Reading an antibody interface on a family 65 glycosyl hydrolase

A tryptophan, with its broad indole ring and hydrogen-bonding NH, is the most distinctive residue of this site. It lies on a strand of the target, a glycosyl hydrolase family 65 protein from Streptomycetaceae, of which the sequence here may be a single domain. The binder is an antibody Fv. All structures, and all gains, losses and ties in binding, are computed estimates rather than measurements.

Target sequence: MAGAVDLLQRCYTGLEVRGDALWLDPHLPSALGRLELDLRYRGHWGLVIAVDRRTVTVSLSEDRQEPIRIRLRGTEATIRPGETRHFHL

Starting antibody: VH: EVQLVESGAEVKKPGSSVKVSCMASGGTFSTGVFSWVRQAPGQGLEWMGGIDVEYGTPNYAQKFQGRVTITADASTSTVYMELSSLRSEDTAVYYCARILILRLPYRTLFFLDVWGQGTTVTVSS VL: QSALTQPASLSGSPGQSITISCSGSSSDVGLLGSVSWYQQHPGKAPKLIIYDASKRPSGVSDRLSGSKSGTTASLTISGLQAEDEADYYCSSRKVGLKFVFGGGTKLTVL

A model of the two together, with the target as the first chain:
Amino acid sequence: MAGAVDLLQRCYTGLEVRGDALWLDPHLPSALGRLELDLRYRGHWGLVIAVDRRTVTVSLSEDRQEPIRIRLRGTEATIRPGETRHFHL
Amino acid sequence: EVQLVESGAEVKKPGSSVKVSCMASGGTFSTGVFSWVRQAPGQGLEWMGGIDVEYGTPNYAQKFQGRVTITADASTSTVYMELSSLRSEDTAVYYCARILILRLPYRTLFFLDVWGQGTTVTVSS
Amino acid sequence: QSALTQPASLSGSPGQSITISCSGSSSDVGLLGSVSWYQQHPGKAPKLIIYDASKRPSGVSDRLSGSKSGTTASLTISGLQAEDEADYYCSSRKVGLKFVFGGGTKLTVL
Repeated sequence: MAGAVDLLQRCYTGLEVRGDALWLDPHLPSALGRLELDLRYRGHWGLVIAVDRRTVTVSLSEDRQEPIRIRLRGTEATIRPGETRHFHL
Repeated sequence: EVQLVESGAEVKKPGSSVKVSCMASGGTFSTGVFSWVRQAPGQGLEWMGGIDVEYGTPNYAQKFQGRVTITADASTSTVYMELSSLRSEDTAVYYCARILILRLPYRTLFFLDVWGQGTTVTVSS
Repeated sequence: QSALTQPASLSGSPGQSITISCSGSSSDVGLLGSVSWYQQHPGKAPKLIIYDASKRPSGVSDRLSGSKSGTTASLTISGLQAEDEADYYCSSRKVGLKFVFGGGTKLTVL
């Protein structure tokens, strides 16, 4: 069951780790309202990616030591520790 | 049937350190995630920090950053919390608790489903 | 100085229903989305009674129910009994396996 849930979340968010960045290309079915992905990234919890029809929200814990880079459908951004950033799709 | 058994009560002087242990049984320790929560006499619950045993990565509440160290020893299925530079206001019962991570299709839930019995730490001159 | 606000005390008579509120900011309650409630009898460790705002673990009485609306979570205890006399804490998790607790509510059954 856990493996099936992980595959569905990856399909719906388009999440991939490529080089030094997280790539996102969300494709939520119309029946889904919202998806939240809590990630353990590079050995640390503290990265949450939430997706709805019009937005992607990325939150990074203040405990992380370094910013993360993301790429959302060609838009690049750097998310700093303690930051919550909203992106329009 | 996860059970958490904590070490015995401690009496400490101001300025010293205390290290409380929490032994887990009945589950898979090596992939476990654990928290420490304290409660001063007559006061509420205060989250201190936790650790993801698989990666050995601790996290701490800002209030305790620099004074608390949380570690784990998989060979003994034990989590430790060490609090340094003790003050009288650190007198409290210290609980360990397991963080249960429940993955659902649309989100992940985190909650403290199993608690130790608590360790009383008294800081007095 | 908790980010989650609970009344400090409440009381009720046997057989009544009582509701304990837990209010936070939209970033504390709405962002994390997962409110839990813990019951603590004197001298005992806390016990999880509600998770994900409204779900009960196995073995918890159906007299205890939870809900959430906006930035307020609520715990309702119906058919109040003497054993319900305890301290009650709501909790929310923050990003990175961090937790915050409400200040607690002392429930007295008179």

Binder residues carry the prefix HC for the heavy chain (VH) or LC for the light chain (VL), and residues without a prefix belong to the target. Numbering runs sequentially along each chain and follows no antibody scheme.

At the start, the tryptophan, W45, touches HC D52, HC I101, HC F110 and LC L97. Nearby, R40 forms salt bridges with HC D52 and HC E54, and D38 forms one with LC R93. CDR-H3 reaches along the strand at E36 and toward the helix bearing Q9. Each variant makes a single swap in the running best, which is initially this antibody.

Predicted binding after HC Y106L, in CDR-H3, is stronger. The tyrosine contributes only a hydrogen bond between its backbone and that of E36. Leucine keeps that bond and also packs against the target's L32 and L35. A compact, branched hydrocarbon seems to fit this nonpolar patch better than a long, flat phenol. The variant becomes the running best.

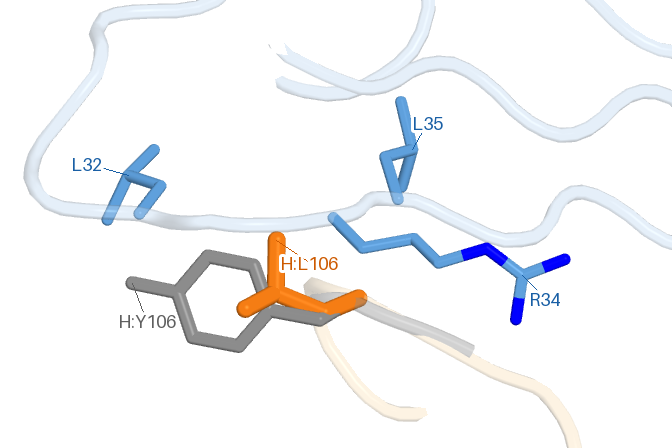
HC Y106L beside the target's L32, R34 and L35, with the old side chain in gray, the new one in orange and target residues in blue. Each close-up shows one of several predicted models, with close polar atoms joined by dashes; the text follows the consensus of the predictions, so the two can differ.

The binder is next changed by HC L106E, and what follows for modelled binding is impairment. The backbone bond to E36 survives, but the packing on L32 and L35 disappears. A carboxylate is costly to strip of water, and these leucines offer it no compensation. HC L106 stays.

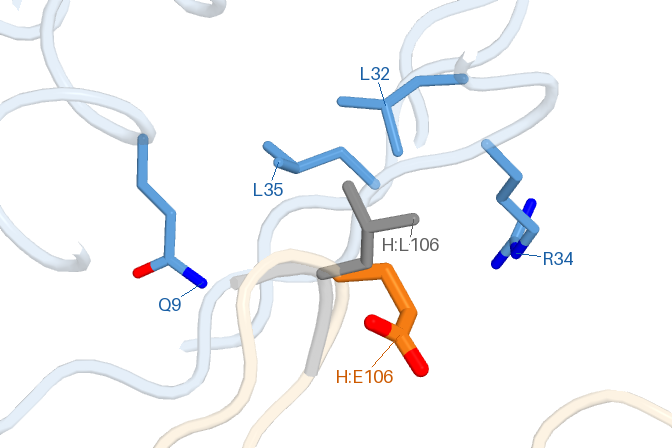
HC L106E with the target's Q9, L32, R34 and L35.

Computed affinity following LC R93Y, in CDR-L3, turns out higher. The arginine's salt bridge with D38 gives way to a hydrogen bond and packing from the tyrosine. Contacts shift elsewhere too: HC R103 gains a salt bridge with D6, HC L106 reaches Y12, and the backbone of HC R107 bonds to Q9, while HC T108 stops packing on D38 and LC V95 leaves S61. Tyrosine may suit D38 by both covering it and bonding to it, though the wider adjustment could share in the gain. The swap is carried forward.

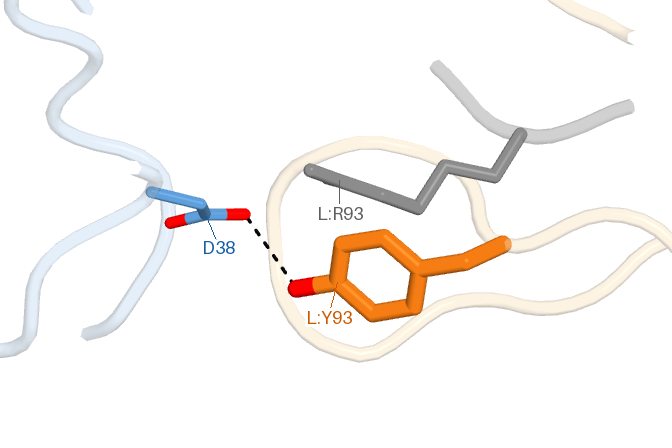
LC R93Y and the target's D38.

The modelled complex suggests that HC E54Q, in CDR-H2, loosens binding relative to the running best. Glutamine has nearly the shape of glutamate but no charge, so the salt bridge with R40 becomes a neutral hydrogen bond. HC R103 also loses its packing against D6. The likeliest reading is that the charge itself matters opposite R40, and the glutamate is retained.

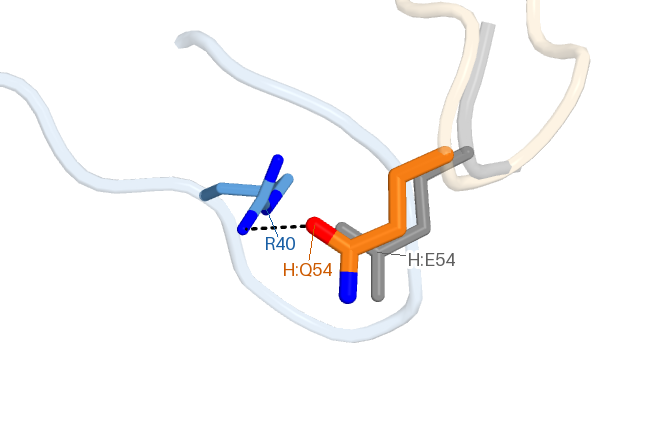
HC E54Q and the target's R40.

Swapping in HC T108H is expected to leave the antibody a stronger binder. In the running best, this CDR-H3 threonine hydrogen-bonds to Q9. Histidine preserves that link, packs on L37 and bonds to the backbone of D38. Its ring, with a polar nitrogen on either side, appears able to span the gap from helix to strand. HC P105 gains packing on L8, while HC R103 packing on D6, the HC R107 backbone bond to Q9 and LC L32 packing on E36 are lost. The histidine joins the running best.

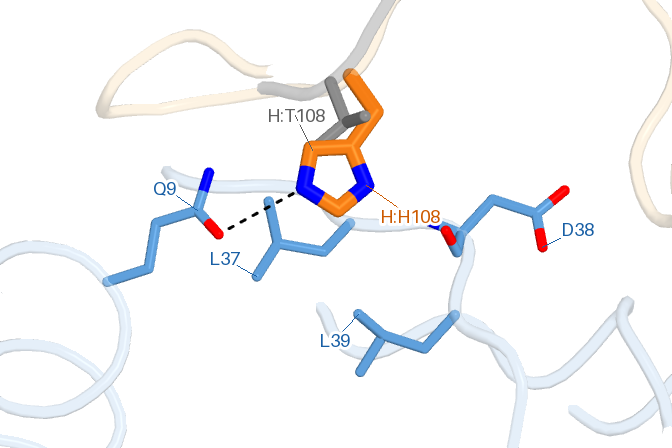
HC T108H among the target's Q9, L37, D38 and L39.

Binding after HC L106G is predicted to be much weaker. The leucine by now lies against Y12, L32 and L35, and glycine has no side chain to meet any of them. The backbone still bonds to E36 and adds a bond to Q9, but this apparently cannot make up for an uncovered hydrophobic patch. Glycine may also make the loop more flexible. The swap is dropped.

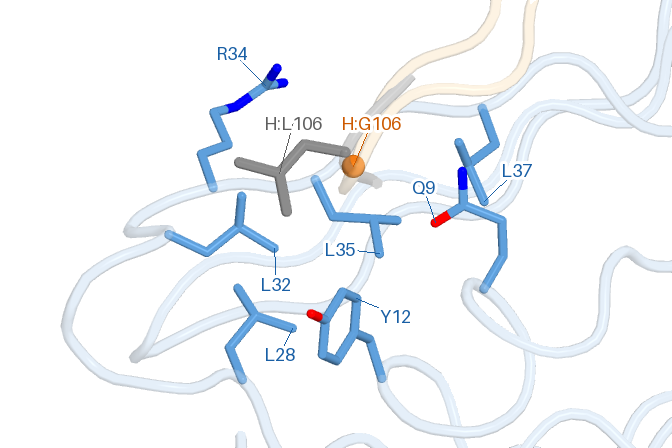
HC L106G and the surrounding target residues, including Q9, Y12, L32 and L35.

With HC P105F, one position earlier in the loop, the predicted consequence is impairment. Proline packs on L8, whereas phenylalanine reaches L8, Y12 and L32. However, HC L106 loses its hold on Y12, so the ring may be taking surface from a well-placed neighbour. Removing proline also releases a restraint on the backbone. Either effect could outweigh the added packing, and the proline remains.

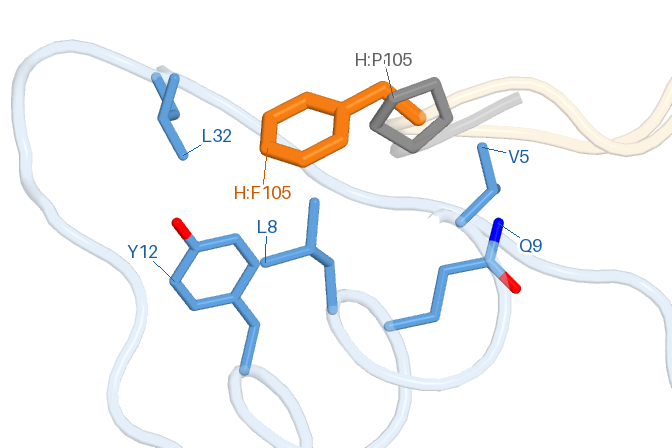
HC P105F near the target's V5, L8, Q9, Y12 and L32.

Modelled affinity following HC L104F turns out essentially unchanged. Both residues hydrogen-bond to Q9 through the backbone, and neither side chain makes a steady contact with the target. That would explain why a larger hydrophobic group makes so little difference at this CDR-H3 position. The running best keeps its leucine.

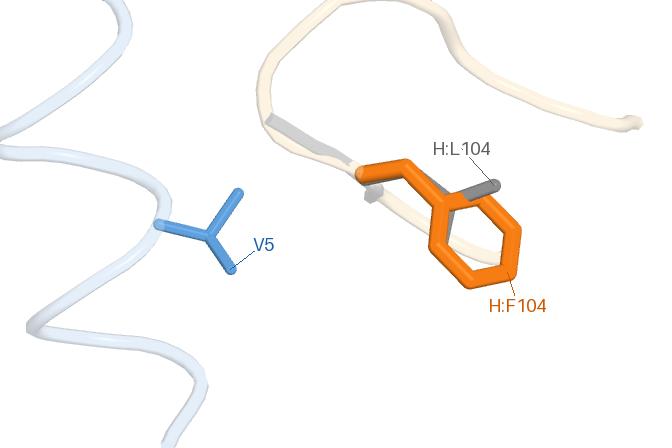
HC L104F and the target's V5.

In the model, LC L97W, in CDR-L3, greatly loosens binding compared with the running best. Leucine packs on W45, and so does the tryptophan, so the contacts alone do not explain the loss. One possibility is that the rigid, bulky indole fits poorly in a space shared with the other binder residues around W45. The variant is set aside.

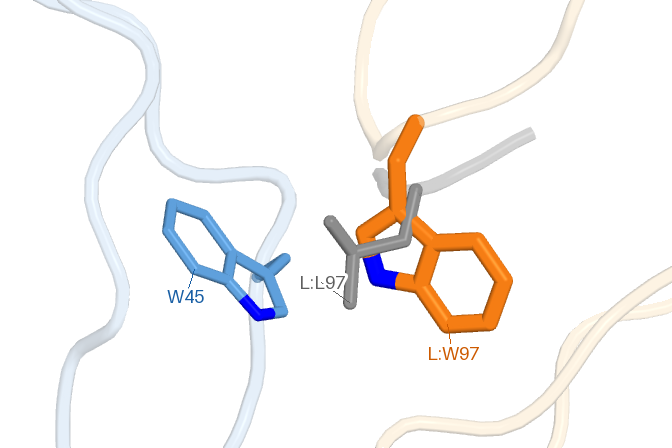
LC L97W against the target's W45.

Swapping in HC L106R leaves a far weaker binder by prediction. Arginine still packs on L32 and L35, keeps the backbone bond to E36 and adds a hydrogen bond to the backbone of L32, but it no longer meets Y12. It also brings a charge to a nonpolar surface. Taken with tyrosine, glutamate and glycine, this suggests that the patch favors a medium-sized, uncharged aliphatic side chain. Leucine stays in place.

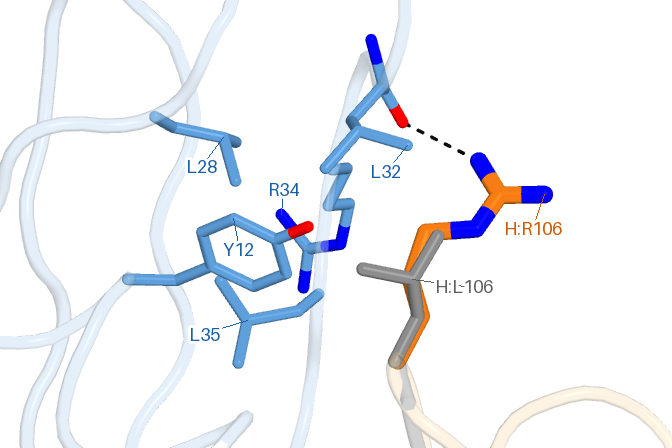
HC L106R with the target's Y12, L28, L32, R34 and L35.

Computed binding after HC D52Q, in CDR-H2, is much weaker. Aspartate forms a salt bridge with R40 while hydrogen-bonding to W45 and packing on it. Glutamine retains the W45 contacts but loses the salt bridge, and bonds to the backbone of G43. HC T57, meanwhile, loses its own bond to G43 and its packing on H44. The longer, neutral side chain thus seems both to forfeit a charge pair and to displace a neighbour. The aspartate is kept.

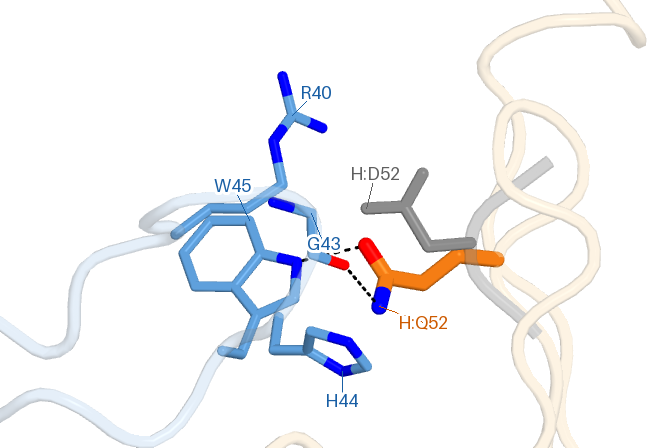
HC D52Q among the target's R40, G43, H44 and W45.

The same loop is changed by HC T57D, with no net effect on predicted binding. Threonine bonds to the backbone of G43 and packs on H44. Aspartate keeps the packing and redirects its hydrogen bond to H44. This looks like an even exchange of polar contacts, and the running best stands.

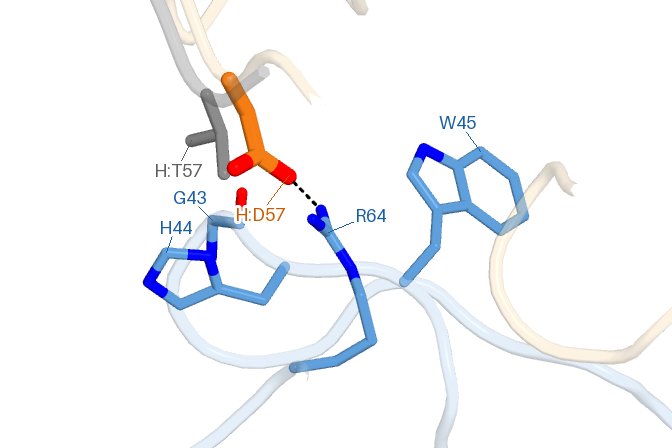
HC T57D beside the target's G43, H44, W45 and R64.

Expected affinity following LC Y93W turns out far lower. Tyrosine bonds to D38 and packs against it, but with tryptophan the complex cannot be modelled with confidence, so there are no new contacts to interpret. The indole is wider and places its hydrogen-bond donor differently. Since both arginine and tyrosine can engage D38, a slimmer side chain with a donor at its tip may be what fits. LC Y93 is retained.

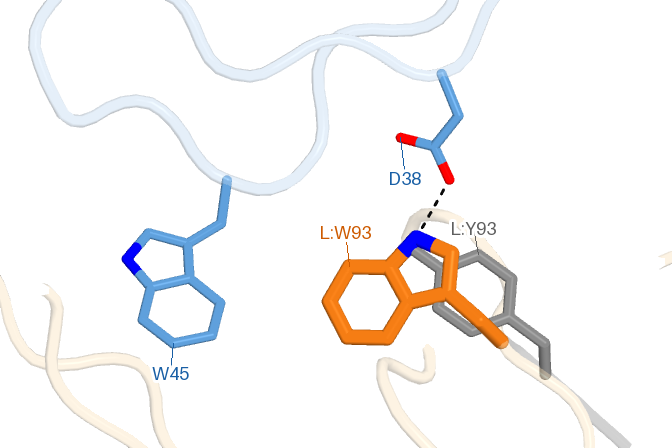
LC Y93W with the target's D38 and W45.

The modelled complex suggests that HC F110L, in CDR-H3, sharply loosens binding. Phenylalanine lies against both D38 and W45, while leucine makes no lasting contact with the target. HC T57 also loses its packing on H44, although LC L32 regains contact with E36. Hydrophobicity alone appears insufficient here, where the reach and flat face of the ring probably matter. The swap is not adopted.

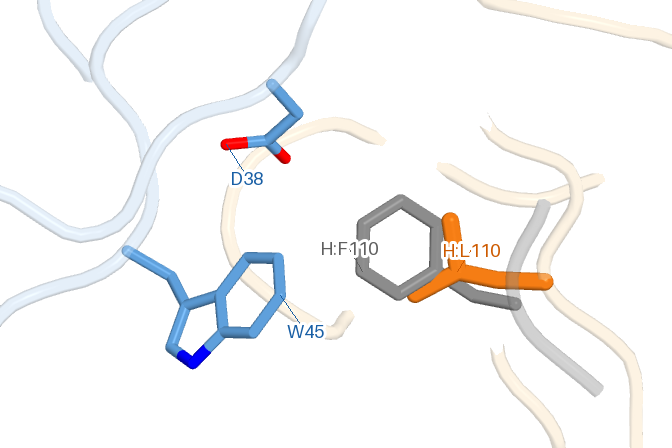
HC F110L with the target's D38 and W45.

Swapping in LC L97E is predicted to leave a much weaker binder. The leucine's packing on W45 has no dependable counterpart, because the variant yields no reliable bound arrangement. A carboxylate would plausibly be a poor replacement for hydrocarbon against the indole, particularly with the acidic D38 nearby. The running best is unchanged.

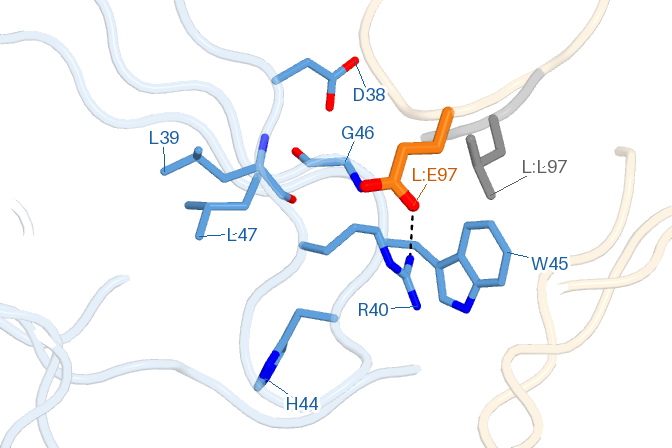
LC L97E and the neighbouring target residues, including D38, R40, H44 and W45.

Modelled binding after HC D52A is far weaker, and the antibody's placement on the target becomes uncertain. A methyl group can supply neither the aspartate's salt bridge with R40 nor its hydrogen bond to W45. Together with the glutamine variant, this points to a need for a short acidic side chain that serves both partners. HC D52 remains.

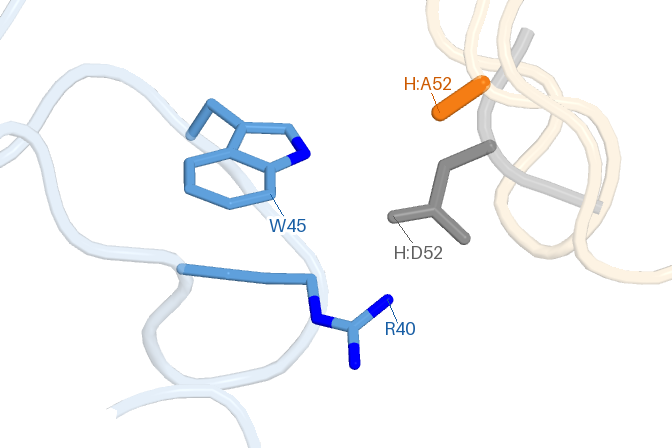
HC D52A with the target's R40 and W45.

When CDR-L1 is changed by LC L32H, what follows for computed binding is little net effect. The binder's leucine packs on R34, and histidine does the same while adding a hydrogen bond to it. On a loop arginine that is probably well exposed, such a bond may be worth about as much as the bonds to water it replaces. The leucine is kept.

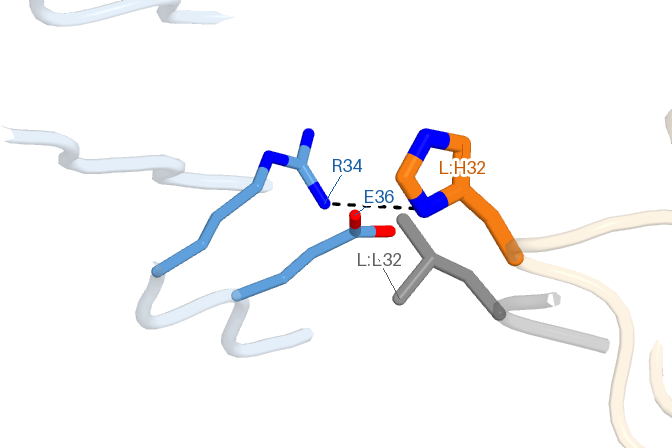
LC L32H near the target's R34 and E36.

Predicted affinity following LC L97P turns out much lower. Where leucine rests on W45, the proline variant gives no trustworthy model of the complex. Proline is short and constrains the backbone, so it may miss the indole or distort CDR-L3. With tryptophan and glutamate also faring badly, the position appears to demand leucine's size and shape as well as its nonpolar character. The swap is discarded.

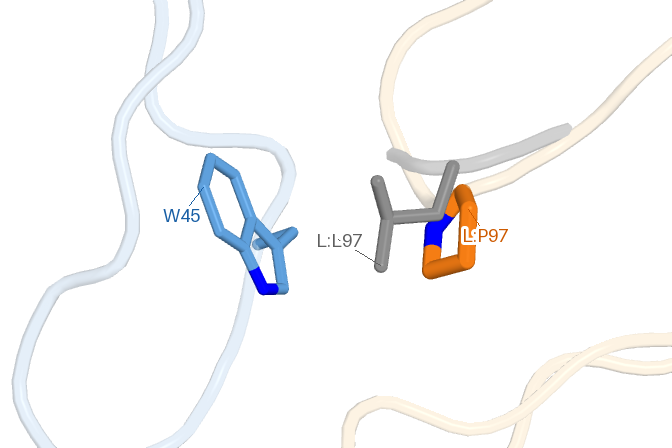
LC L97P beside the target's W45, with the variant laid onto the earlier design's pose.

The best design overall combines HC Y106L, LC R93Y and HC T108H. It is predicted to bind far better than the starting antibody, and its interface is modelled with confidence.

Final antibody: VH: EVQLVESGAEVKKPGSSVKVSCMASGGTFSTGVFSWVRQAPGQGLEWMGGIDVEYGTPNYAQKFQGRVTITADASTSTVYMELSSLRSEDTAVYYCARILILRLPLRHLFFLDVWGQGTTVTVSS VL: QSALTQPASLSGSPGQSITISCSGSSSDVGLLGSVSWYQQHPGKAPKLIIYDASKRPSGVSDRLSGSKSGTTASLTISGLQAEDEADYYCSSYKVGLKFVFGGGTKLTVL

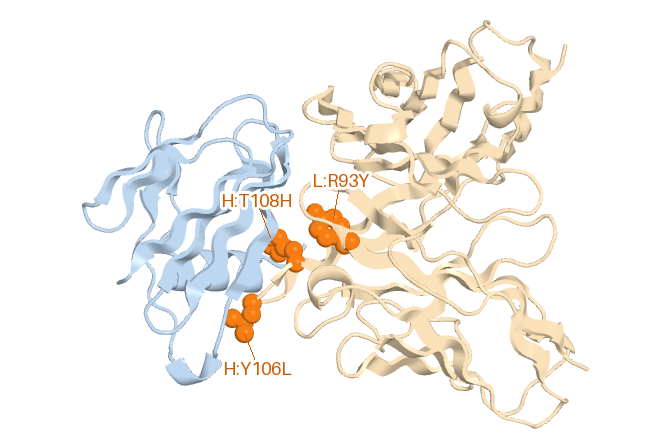
The whole final complex, with the target in pale blue, the binder in pale orange and the side chains that differ from the start as orange spheres.

The predictions favor a binder that fits closely around W45, with an aromatic ring at HC F110, an aliphatic side chain at LC L97 and a short acid at HC D52. R40 is best met by negative charge from both HC D52 and HC E54. At D38, the preferred partner is tyrosine at LC 93, which both packs and hydrogen-bonds. Along CDR-H3, the models favor leucine at HC 106 to cover Y12, L32 and L35, proline at HC 105 against L8, and histidine at HC 108 to link Q9 with L37 and the D38 backbone. HC 57, HC 104 and LC 32 each tolerate the one alternative tried, without predicted gain.

The changes to avoid, by the same predictions, are charge or glycine at HC 106, loss of either acid facing R40, a smaller side chain at HC 110, and glutamate or proline at LC 97. Added bulk is also disfavored at LC 93, LC 97 and HC 105, where a larger ring does worse than the residue already in place.